# Mutating a nanobody against a YwpF-like protein

Our target was a YwpF-like protein from Bacillaceae, or possibly one domain of it: MKSFRLVSLQIIVSDEQMVNIELTEGLTINKEDERNRWLIEAFIHHDHYPPLAKAIEAQNAVRLLATITKKENNPALFQARVLTIKKVEDYYSVLFEGQIVSNHIQYTELLLEKLVQSGLDGEALITAFKEKIRSKPRLYAEKS

Our starting binder was this nanobody: EVQLVESGGGLVQAGGSLRLSCVASGITVGKKSMAWYRQPPGNERDWVATIGISLEIYADSVKGRFTVSRDNAKNTLYLQMNSLEPEDTATYYCWDYKSRIWGQGTLVTVSS

Co-folded model of the target and the binder:
Amino acid sequence: MKSFRLVSLQIIVSDEQMVNIELTEGLTINKEDERNRWLIEAFIHHDHYPPLAKAIEAQNAVRLLATITKKENNPALFQARVLTIKKVEDYYSVLFEGQIVSNHIQYTELLLEKLVQSGLDGEALITAFKEKIRSKPRLYAEKS
Amino acid sequence: EVQLVESGGGLVQAGGSLRLSCVASGITVGKKSMAWYRQPPGNERDWVATIGISLEIYADSVKGRFTVSRDNAKNTLYLQMNSLEPEDTATYYCWDYKSRIWGQGTLVTVSS
């Protein structure tokens, strides 16, 4: 079992949109079990909790983008579910359990798909892909 | 600045108990994910226990014998060590995941 800092967390709400969840603190745990399960704890000030509450209103299942250990790391995609939500003073501690769906490869595939959907093809697509893979821009628009 | 100061180490016989303390400044212990590590003589640091906001996890070698906790009023992280074994002999460190700061360590020696 290994534990790491959760640096940032986003919830994917549609094929084109994500919601950023502002964290006060975060912890990730790789259980290293037979099912390759992870725990993700998000400690969230109540002012920043409503986007998460809305995203899980209908169901516990969520897709998460989590940056682990260092902010420079590629985000990992998780298919997860909410295990518990606890209120602690003016904060919520939200515990997810899930499995990593992708890491570096999934980001690359999503970036390519987004560029094609924007109307790029041929040399323009190749040029944009090379530039964007280096700068690693957001793949989902932040929902306002 | 973040500072972590461990204490409570010492010499104890096998089967005995100790409580280690980690007093923090520059952070609020009650709102942090923190850990205990230990370094046996001549070996690398090993993970012992982690405390999150709503969870606690332990290395298999200490599960059921050690308990991590905190006292928010004293801004202190604790490690209660019961049923100590000679293999628990090490320098014990607390660690803050966000700042990546170690304390100076406190030595625990378990005699047979």

I'll number residues sequentially along each chain, without an antibody scheme. Every structure and outcome I describe is a model's prediction, unverified by experiment.

The site lay mostly on the target's strands, where hydrophobic Leu27, Ile29, Phe43 and Leu95 sat among polar Ser3, Glu25, Glu41 and Ser93. The binder's CDR1 met Glu25 and Phe43, its CDR2 ran alongside Glu41, and its CDR3 reached Ser3, Phe4 and Arg5. Each round mutated the best design so far, which I'll call the template.

## Round 1: L55I

Computationally, the binder carrying L55I bound more favorably than the starting design. In CDR2, Ile55 rested against the target's Ile29 and Leu95, just as leucine had. The contacts don't explain the gain, though the branched side chain may have fitted this hydrophobic patch better. This became the template.

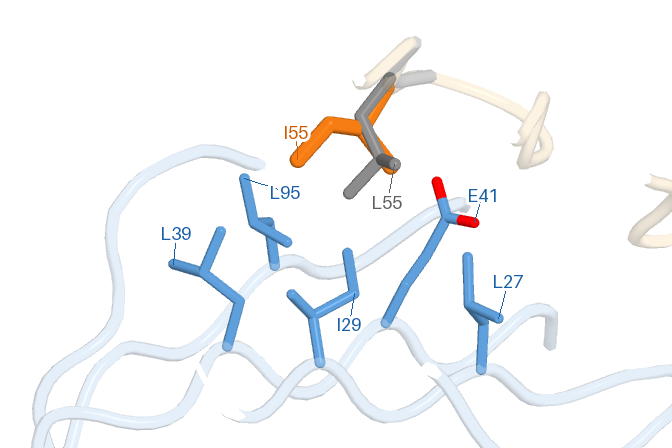
L55I near the target's Leu27, Ile29 and Leu95, with the old side chain gray, the new one orange and target residues blue. Only one of the repeated predictions is pictured each time, with dashes for its possible hydrogen bonds; the text follows the consensus of the predictions, so the two can differ.

## Round 2: Y97Q

The Y97Q variant lost a great deal of predicted affinity. In CDR3, Tyr97 had hydrogen-bonded to the target's Ser3 and lain against Ser3, Phe4 and Leu27. Glutamine instead touched Arg5 and bonded to the Gly26 backbone, apparently a poor trade for a broad aromatic surface. The template kept its tyrosine.

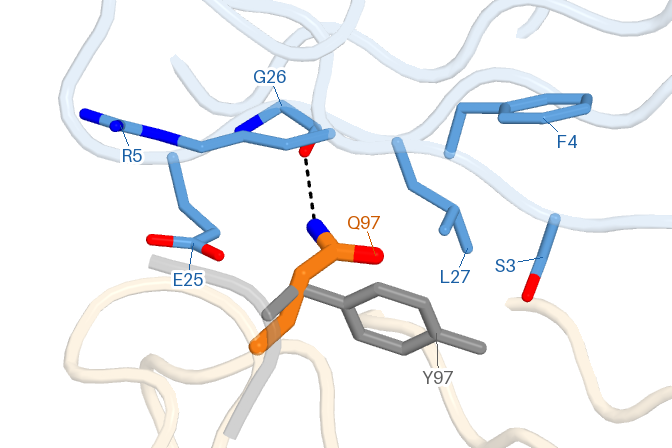
Y97Q with the target's Ser3, Phe4, Arg5, Gly26 and Leu27.

## Round 3: I53Y/S54H

Swapped into the template, I53Y/S54H severely impaired modelled binding. These CDR2 positions had both made backbone hydrogen bonds to the target's Glu41. Ile53 had also leaned on Phe43, while Ser54 bonded to Glu41 and Ser93. The variant had no reliable placement on the target. Two rings may have crowded this spot, but I can't blame either alone.

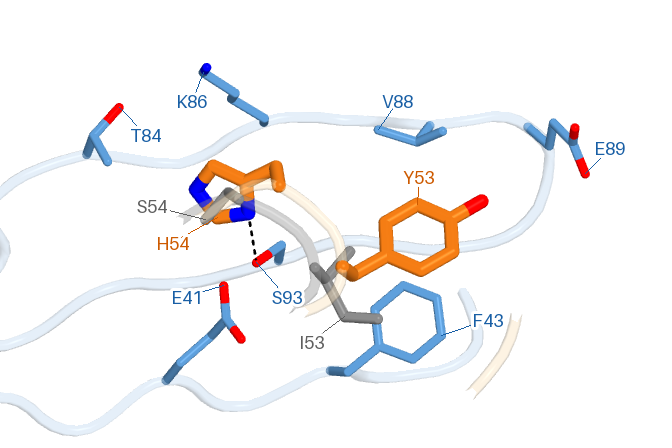
I53Y/S54H near the target's Glu41, Phe43 and Ser93.

## Round 4: Y97P

For Y97P, predicted affinity was badly compromised. The model could not settle on a complex. Proline offers neither the hydroxyl nor the flat ring that had met the target's Ser3, Phe4 and Leu27, and it may also have distorted CDR3.

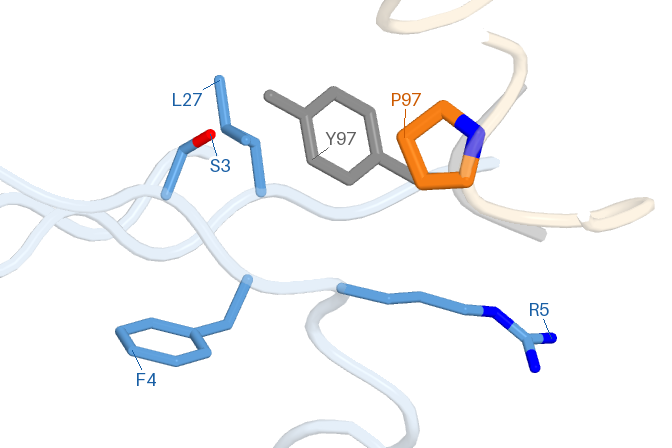
Y97P beside the target's Ser3, Phe4 and Leu27.

## Round 5: S54L/I57L

Computationally, the S54L/I57L binder compared unfavorably with the template. Leu54 kept the backbone bond to the target's Glu41 but exchanged serine's other hydrogen bonds for contact with Thr84, Lys86 and Ser93. Further along CDR2, Leu57 touched the target's Met1 and Ile29 as isoleucine had. The lost bonds are a plausible cause, although either mutation could have contributed.

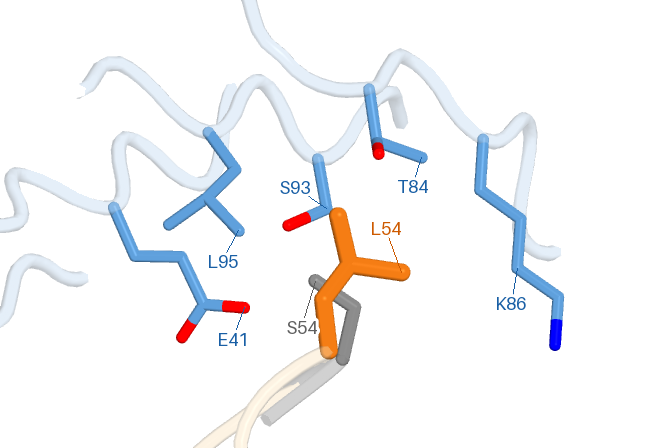
S54L with the target's Glu41, Thr84, Lys86 and Ser93.

## Round 6: G52S

The G52S variant lost predicted affinity. Gly52, in CDR2, had only grazed the target's Leu27 and Glu41. Serine gained a hydrogen bond to Glu41, but the neighboring Ile53 lost its backbone bond and its packing there. The binder's Asp96 and Arg100 also came near like charges, the target's Glu25 and Lys70. I infer that even a small side chain displaced the loop.

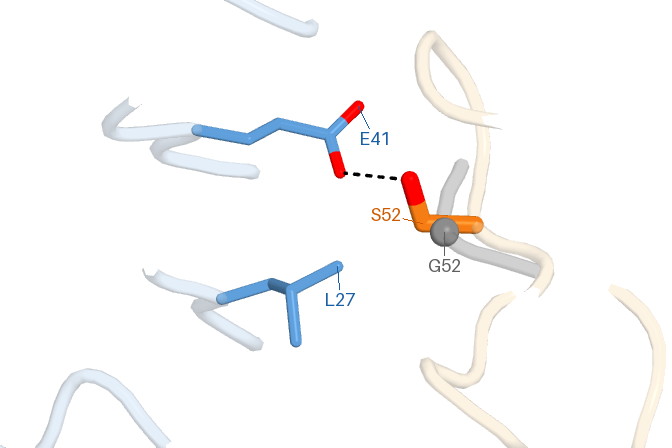
G52S near the target's Leu27 and Glu41.

## Round 7: I53T

Putting I53T into the template sharply weakened modelled binding. Threonine kept the backbone bond to the target's Glu41 and the contact with Phe43, and replaced isoleucine's packing on Glu41 and Ser93 with hydrogen bonds. Elsewhere, the binder's Thr50 lost its bond to Ser3. New hydrogen bonds were not enough, which suggests that position 53 needed hydrophobic bulk.

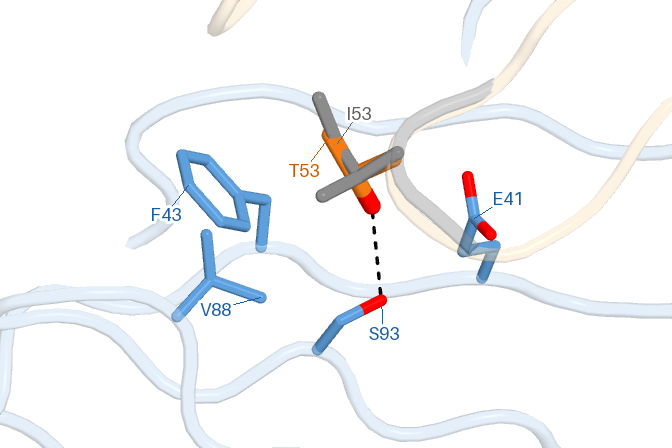
I53T with the target's Glu41, Phe43 and Ser93.

## Round 8: S33W/I53T

With S33W/I53T, expected affinity was heavily compromised. In CDR1, Ser33 had made a backbone bond to the target's Glu25 and sat against Leu27. No convincing complex emerged for the variant. Tryptophan may have been too large, but I53T had already been very costly alone.

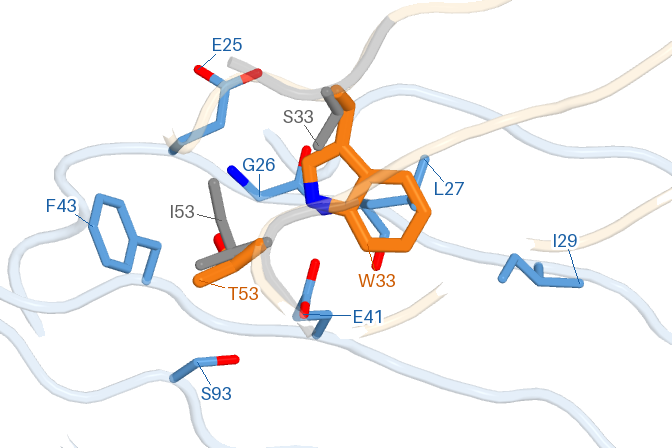
S33W/I53T laid onto the earlier design's pose, near the target's Glu25, Leu27, Glu41 and Phe43.

## Round 9: S33R/I53L

Computationally, the binder carrying S33R/I53L bound far less favorably than the template. It had no dependable pose to inspect. Arginine might have paired with the target's Glu25, but it is much longer than serine, and leucine changed the shape facing Phe43. Their effects can't be separated.

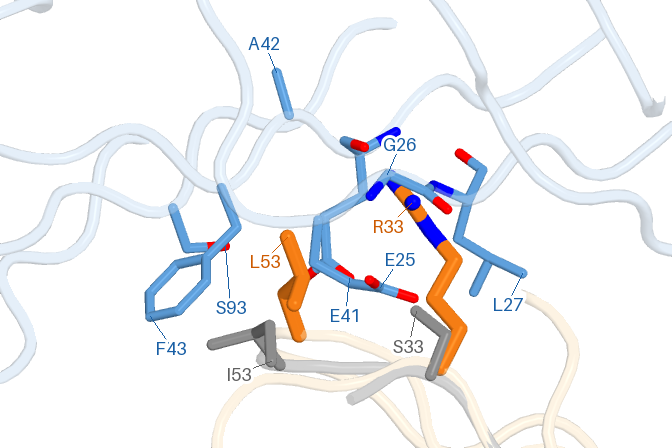
S33R/I53L laid onto the earlier design's pose, near the target's Glu25, Leu27, Glu41 and Phe43.

## Round 10: S33G/Y97G

The S33G/Y97G variant lost much of its predicted affinity. The model could not place it with confidence. Both discarded side chains had touched the target's Leu27, and glycine also loosens a backbone. Given the other results at binder position 97, losing tyrosine may have been enough.

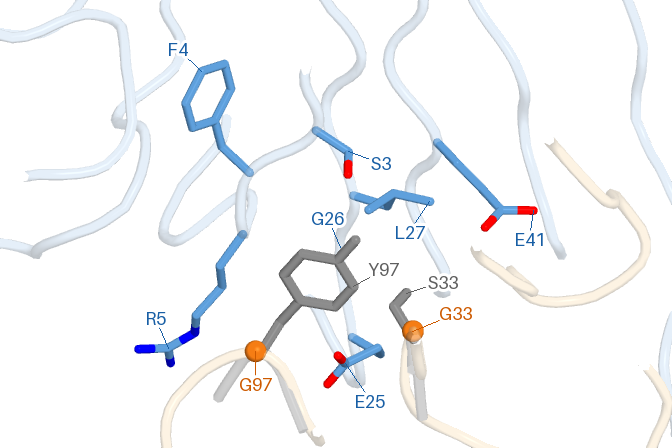
S33G/Y97G laid onto the earlier design's pose, near the target's Ser3, Phe4, Glu25 and Leu27.

## Round 11: S54D/Y97D

Introducing S54D/Y97D greatly impaired modelled binding. Again, no trustworthy pose appeared. One aspartate put negative charge where serine had bonded to the target's acidic Glu41, and the other replaced the ring against Phe4 and Leu27. Either could have been damaging.

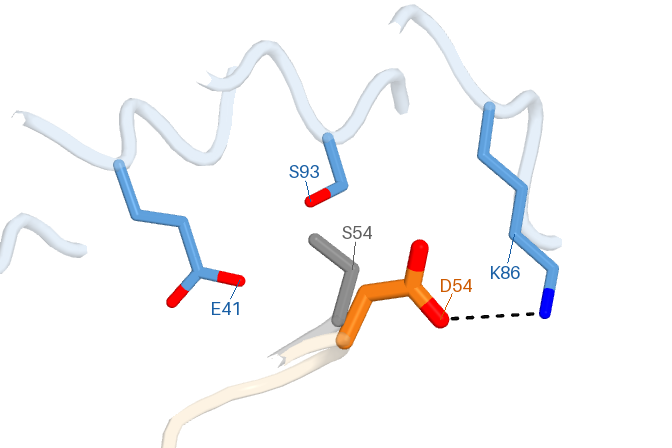
S54D near the target's Glu41, Lys86 and Ser93.

## Round 12: K31R/I53F

Predicted affinity for K31R/I53F fell steeply. In CDR1, Lys31 had touched the target's Phe43 and Tyr91; arginine hydrogen-bonded to Tyr91 but left Phe43. The binder's Phe53 kept the backbone bond to Glu41 and lay against Glu25 and Phe43, giving up packing on Glu41 and Ser93. These shifts don't clearly explain so large a loss, or assign it to one mutation.

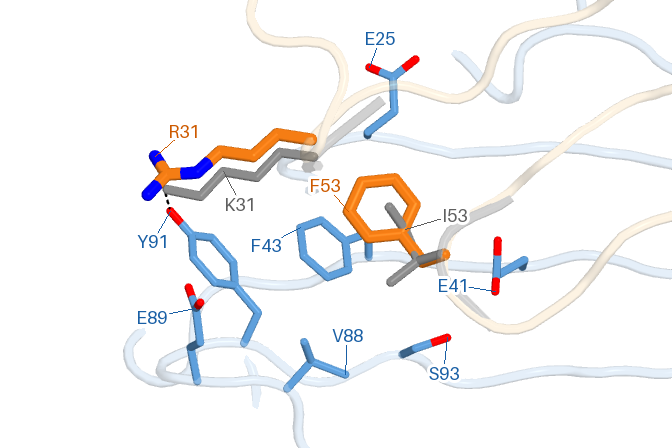
K31R/I53F with the target's Glu25, Glu41, Phe43 and Tyr91.

## Round 13: G52V

Computationally, G52V bound much less favorably than the template. The model found no credible complex. Valine is bulkier than serine and fared worse, so binder position 52 probably had little room beside the target's Leu27 and Glu41, or needed glycine's backbone freedom.

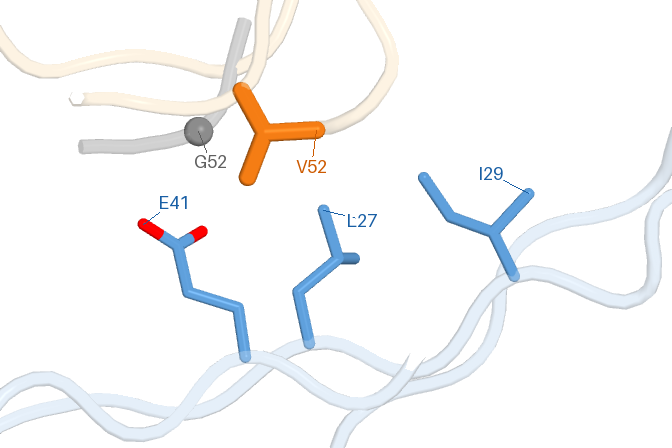
G52V beside the target's Leu27, Ile29 and Glu41.

## Round 14: K31F/S54K

The K31F/S54K variant roughly kept its predicted affinity. Phe31 retained contact with the target's Phe43 and Tyr91 and added Val88 and Glu89. Lys54 held the backbone bond to Glu41 but traded serine's other bonds for contact with Lys86, Val88 and Ser93. The binder's Lys32 also lost its salt bridge to Glu25. Gains and losses may have cancelled, and the template stayed unchanged.

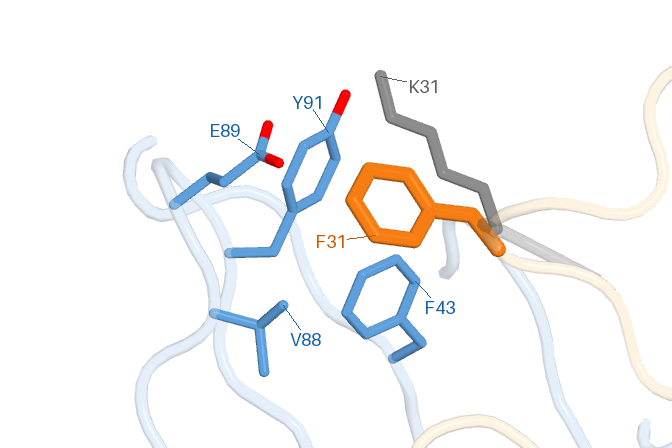
K31F with the target's Phe43, Val88, Glu89 and Tyr91.

## Round 15: I53N

Swapped into the template, I53N drastically reduced modelled binding. The binder's position became uncertain. Like threonine, asparagine put a small polar group where isoleucine had covered the target's Phe43, again suggesting a need for hydrophobic surface.

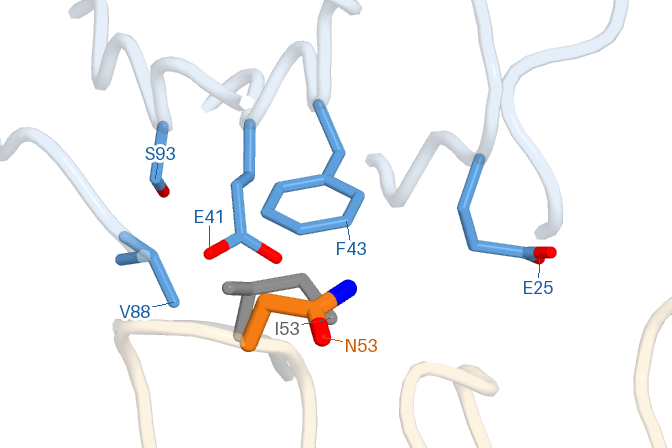
I53N near the target's Glu41, Phe43 and Ser93.

## Round 16: G30S/I53F

For G30S/I53F, predicted affinity improved. Position 30, in CDR1, made no lasting target contact before or after. Phe53 spread across the target's Glu25, Glu41 and Phe43, with backbone bonds to Glu41 and Lys86. The binder's Ser54 gained contact with Leu95, and Ile55 with Leu27 and Glu41. In exchange, Lys31 left Phe43, Lys32 lost its salt bridge, and Ser54 lost its side-chain bond to Glu41.

Broader packing may have outweighed those losses. But remember that I53F fared very poorly alongside K31R, so its value seemed to depend on CDR1, and the credit belongs to the pair. This became the template.

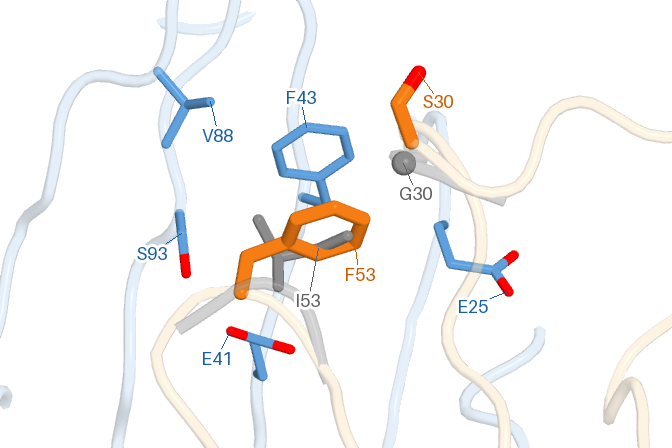
G30S/I53F with the target's Glu25, Glu41 and Phe43.

## Round 17: S54K

Computationally, the binder carrying S54K bound far less favorably than the new template. Lysine kept the backbone bond to the target's Glu41 and touched Val88 and Ser93, but lost serine's bond to Ser93 and contact with Leu95. The binder's Ser33 and Phe53 both left Glu25, although Lys32 regained its salt bridge. Lysine had been tolerated alongside Phe31 and Ile53, so its cost apparently depended on those surroundings.

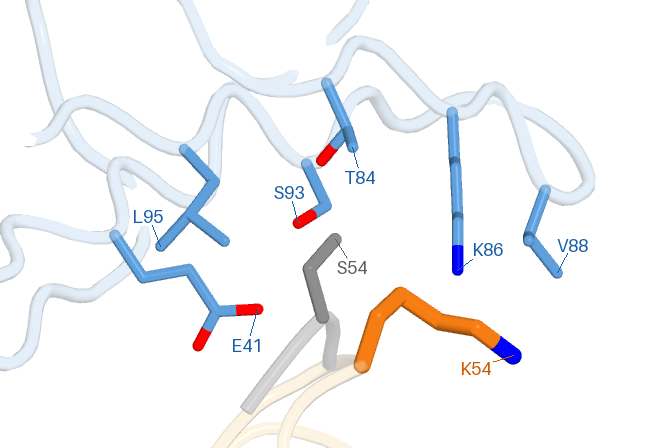
S54K with the target's Glu41, Val88, Ser93 and Leu95.

## Round 18: T50H/F53Y

The T50H/F53Y variant suffered a large loss of predicted affinity. No reliable complex formed in the model. Histidine added bulk in CDR2 where Thr50 had met the target's Leu27, and tyrosine added a hydroxyl to the ring against Glu25, Glu41 and Phe43. Either might have disturbed the fit.

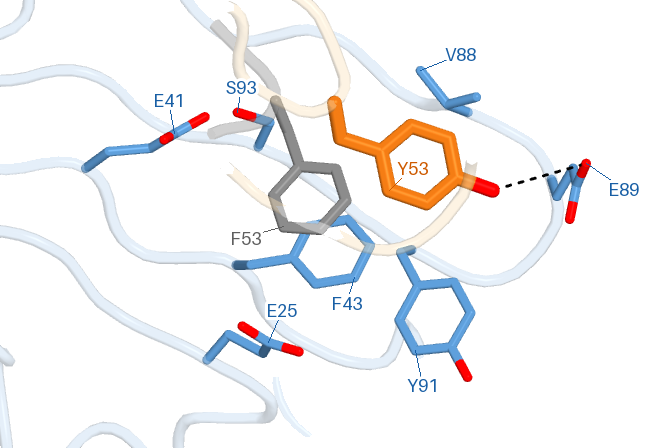
F53Y near the target's Glu25, Glu41 and Phe43.

## What this target wants

The best design came from round 16 and carried G30S/I53F/L55I: EVQLVESGGGLVQAGGSLRLSCVASGITVSKKSMAWYRQPPGNERDWVATIGFSIEIYADSVKGRFTVSRDNAKNTLYLQMNSLEPEDTATYYCWDYKSRIWGQGTLVTVSS

It was predicted to bind far better than the starting nanobody, with a confidently modelled interface.

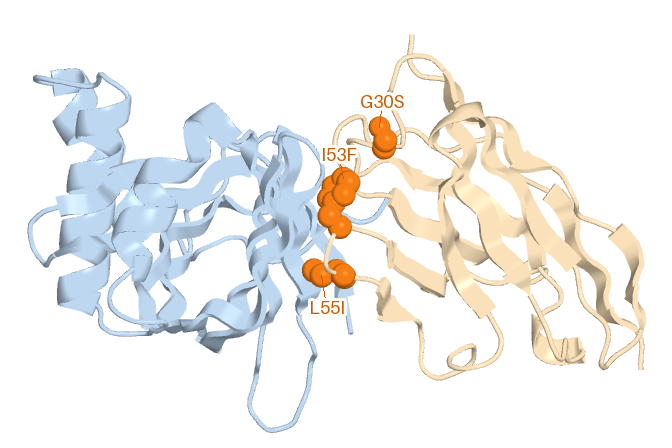
The final complex, with the target pale blue, the binder pale orange and side chains that differ from the start as orange spheres.

So what did the predictions favor? In CDR2, they favored backbone bonds to the target's Glu41, surrounded by hydrophobic packing. That meant glycine at binder position 52, isoleucine or, with Ser30, phenylalanine at 53 against Phe43, serine at 54 bonding to Ser93, and isoleucine at 55 over Leu27, Ile29 and Leu95. In CDR3, they favored Tyr97, with its ring on Phe4 and Leu27 and its hydrogen bond to Ser3. The binder's small Ser33 and Thr50 also met Leu27, though neither was mutated alone.

They disfavored adding a side chain at 52, placing small polar residues at 53, and removing the ring at 97. Larger residues at 54 were at best tolerated in combination. Above all, an extra hydrogen bond did not pay in these models when it cost the packing around it.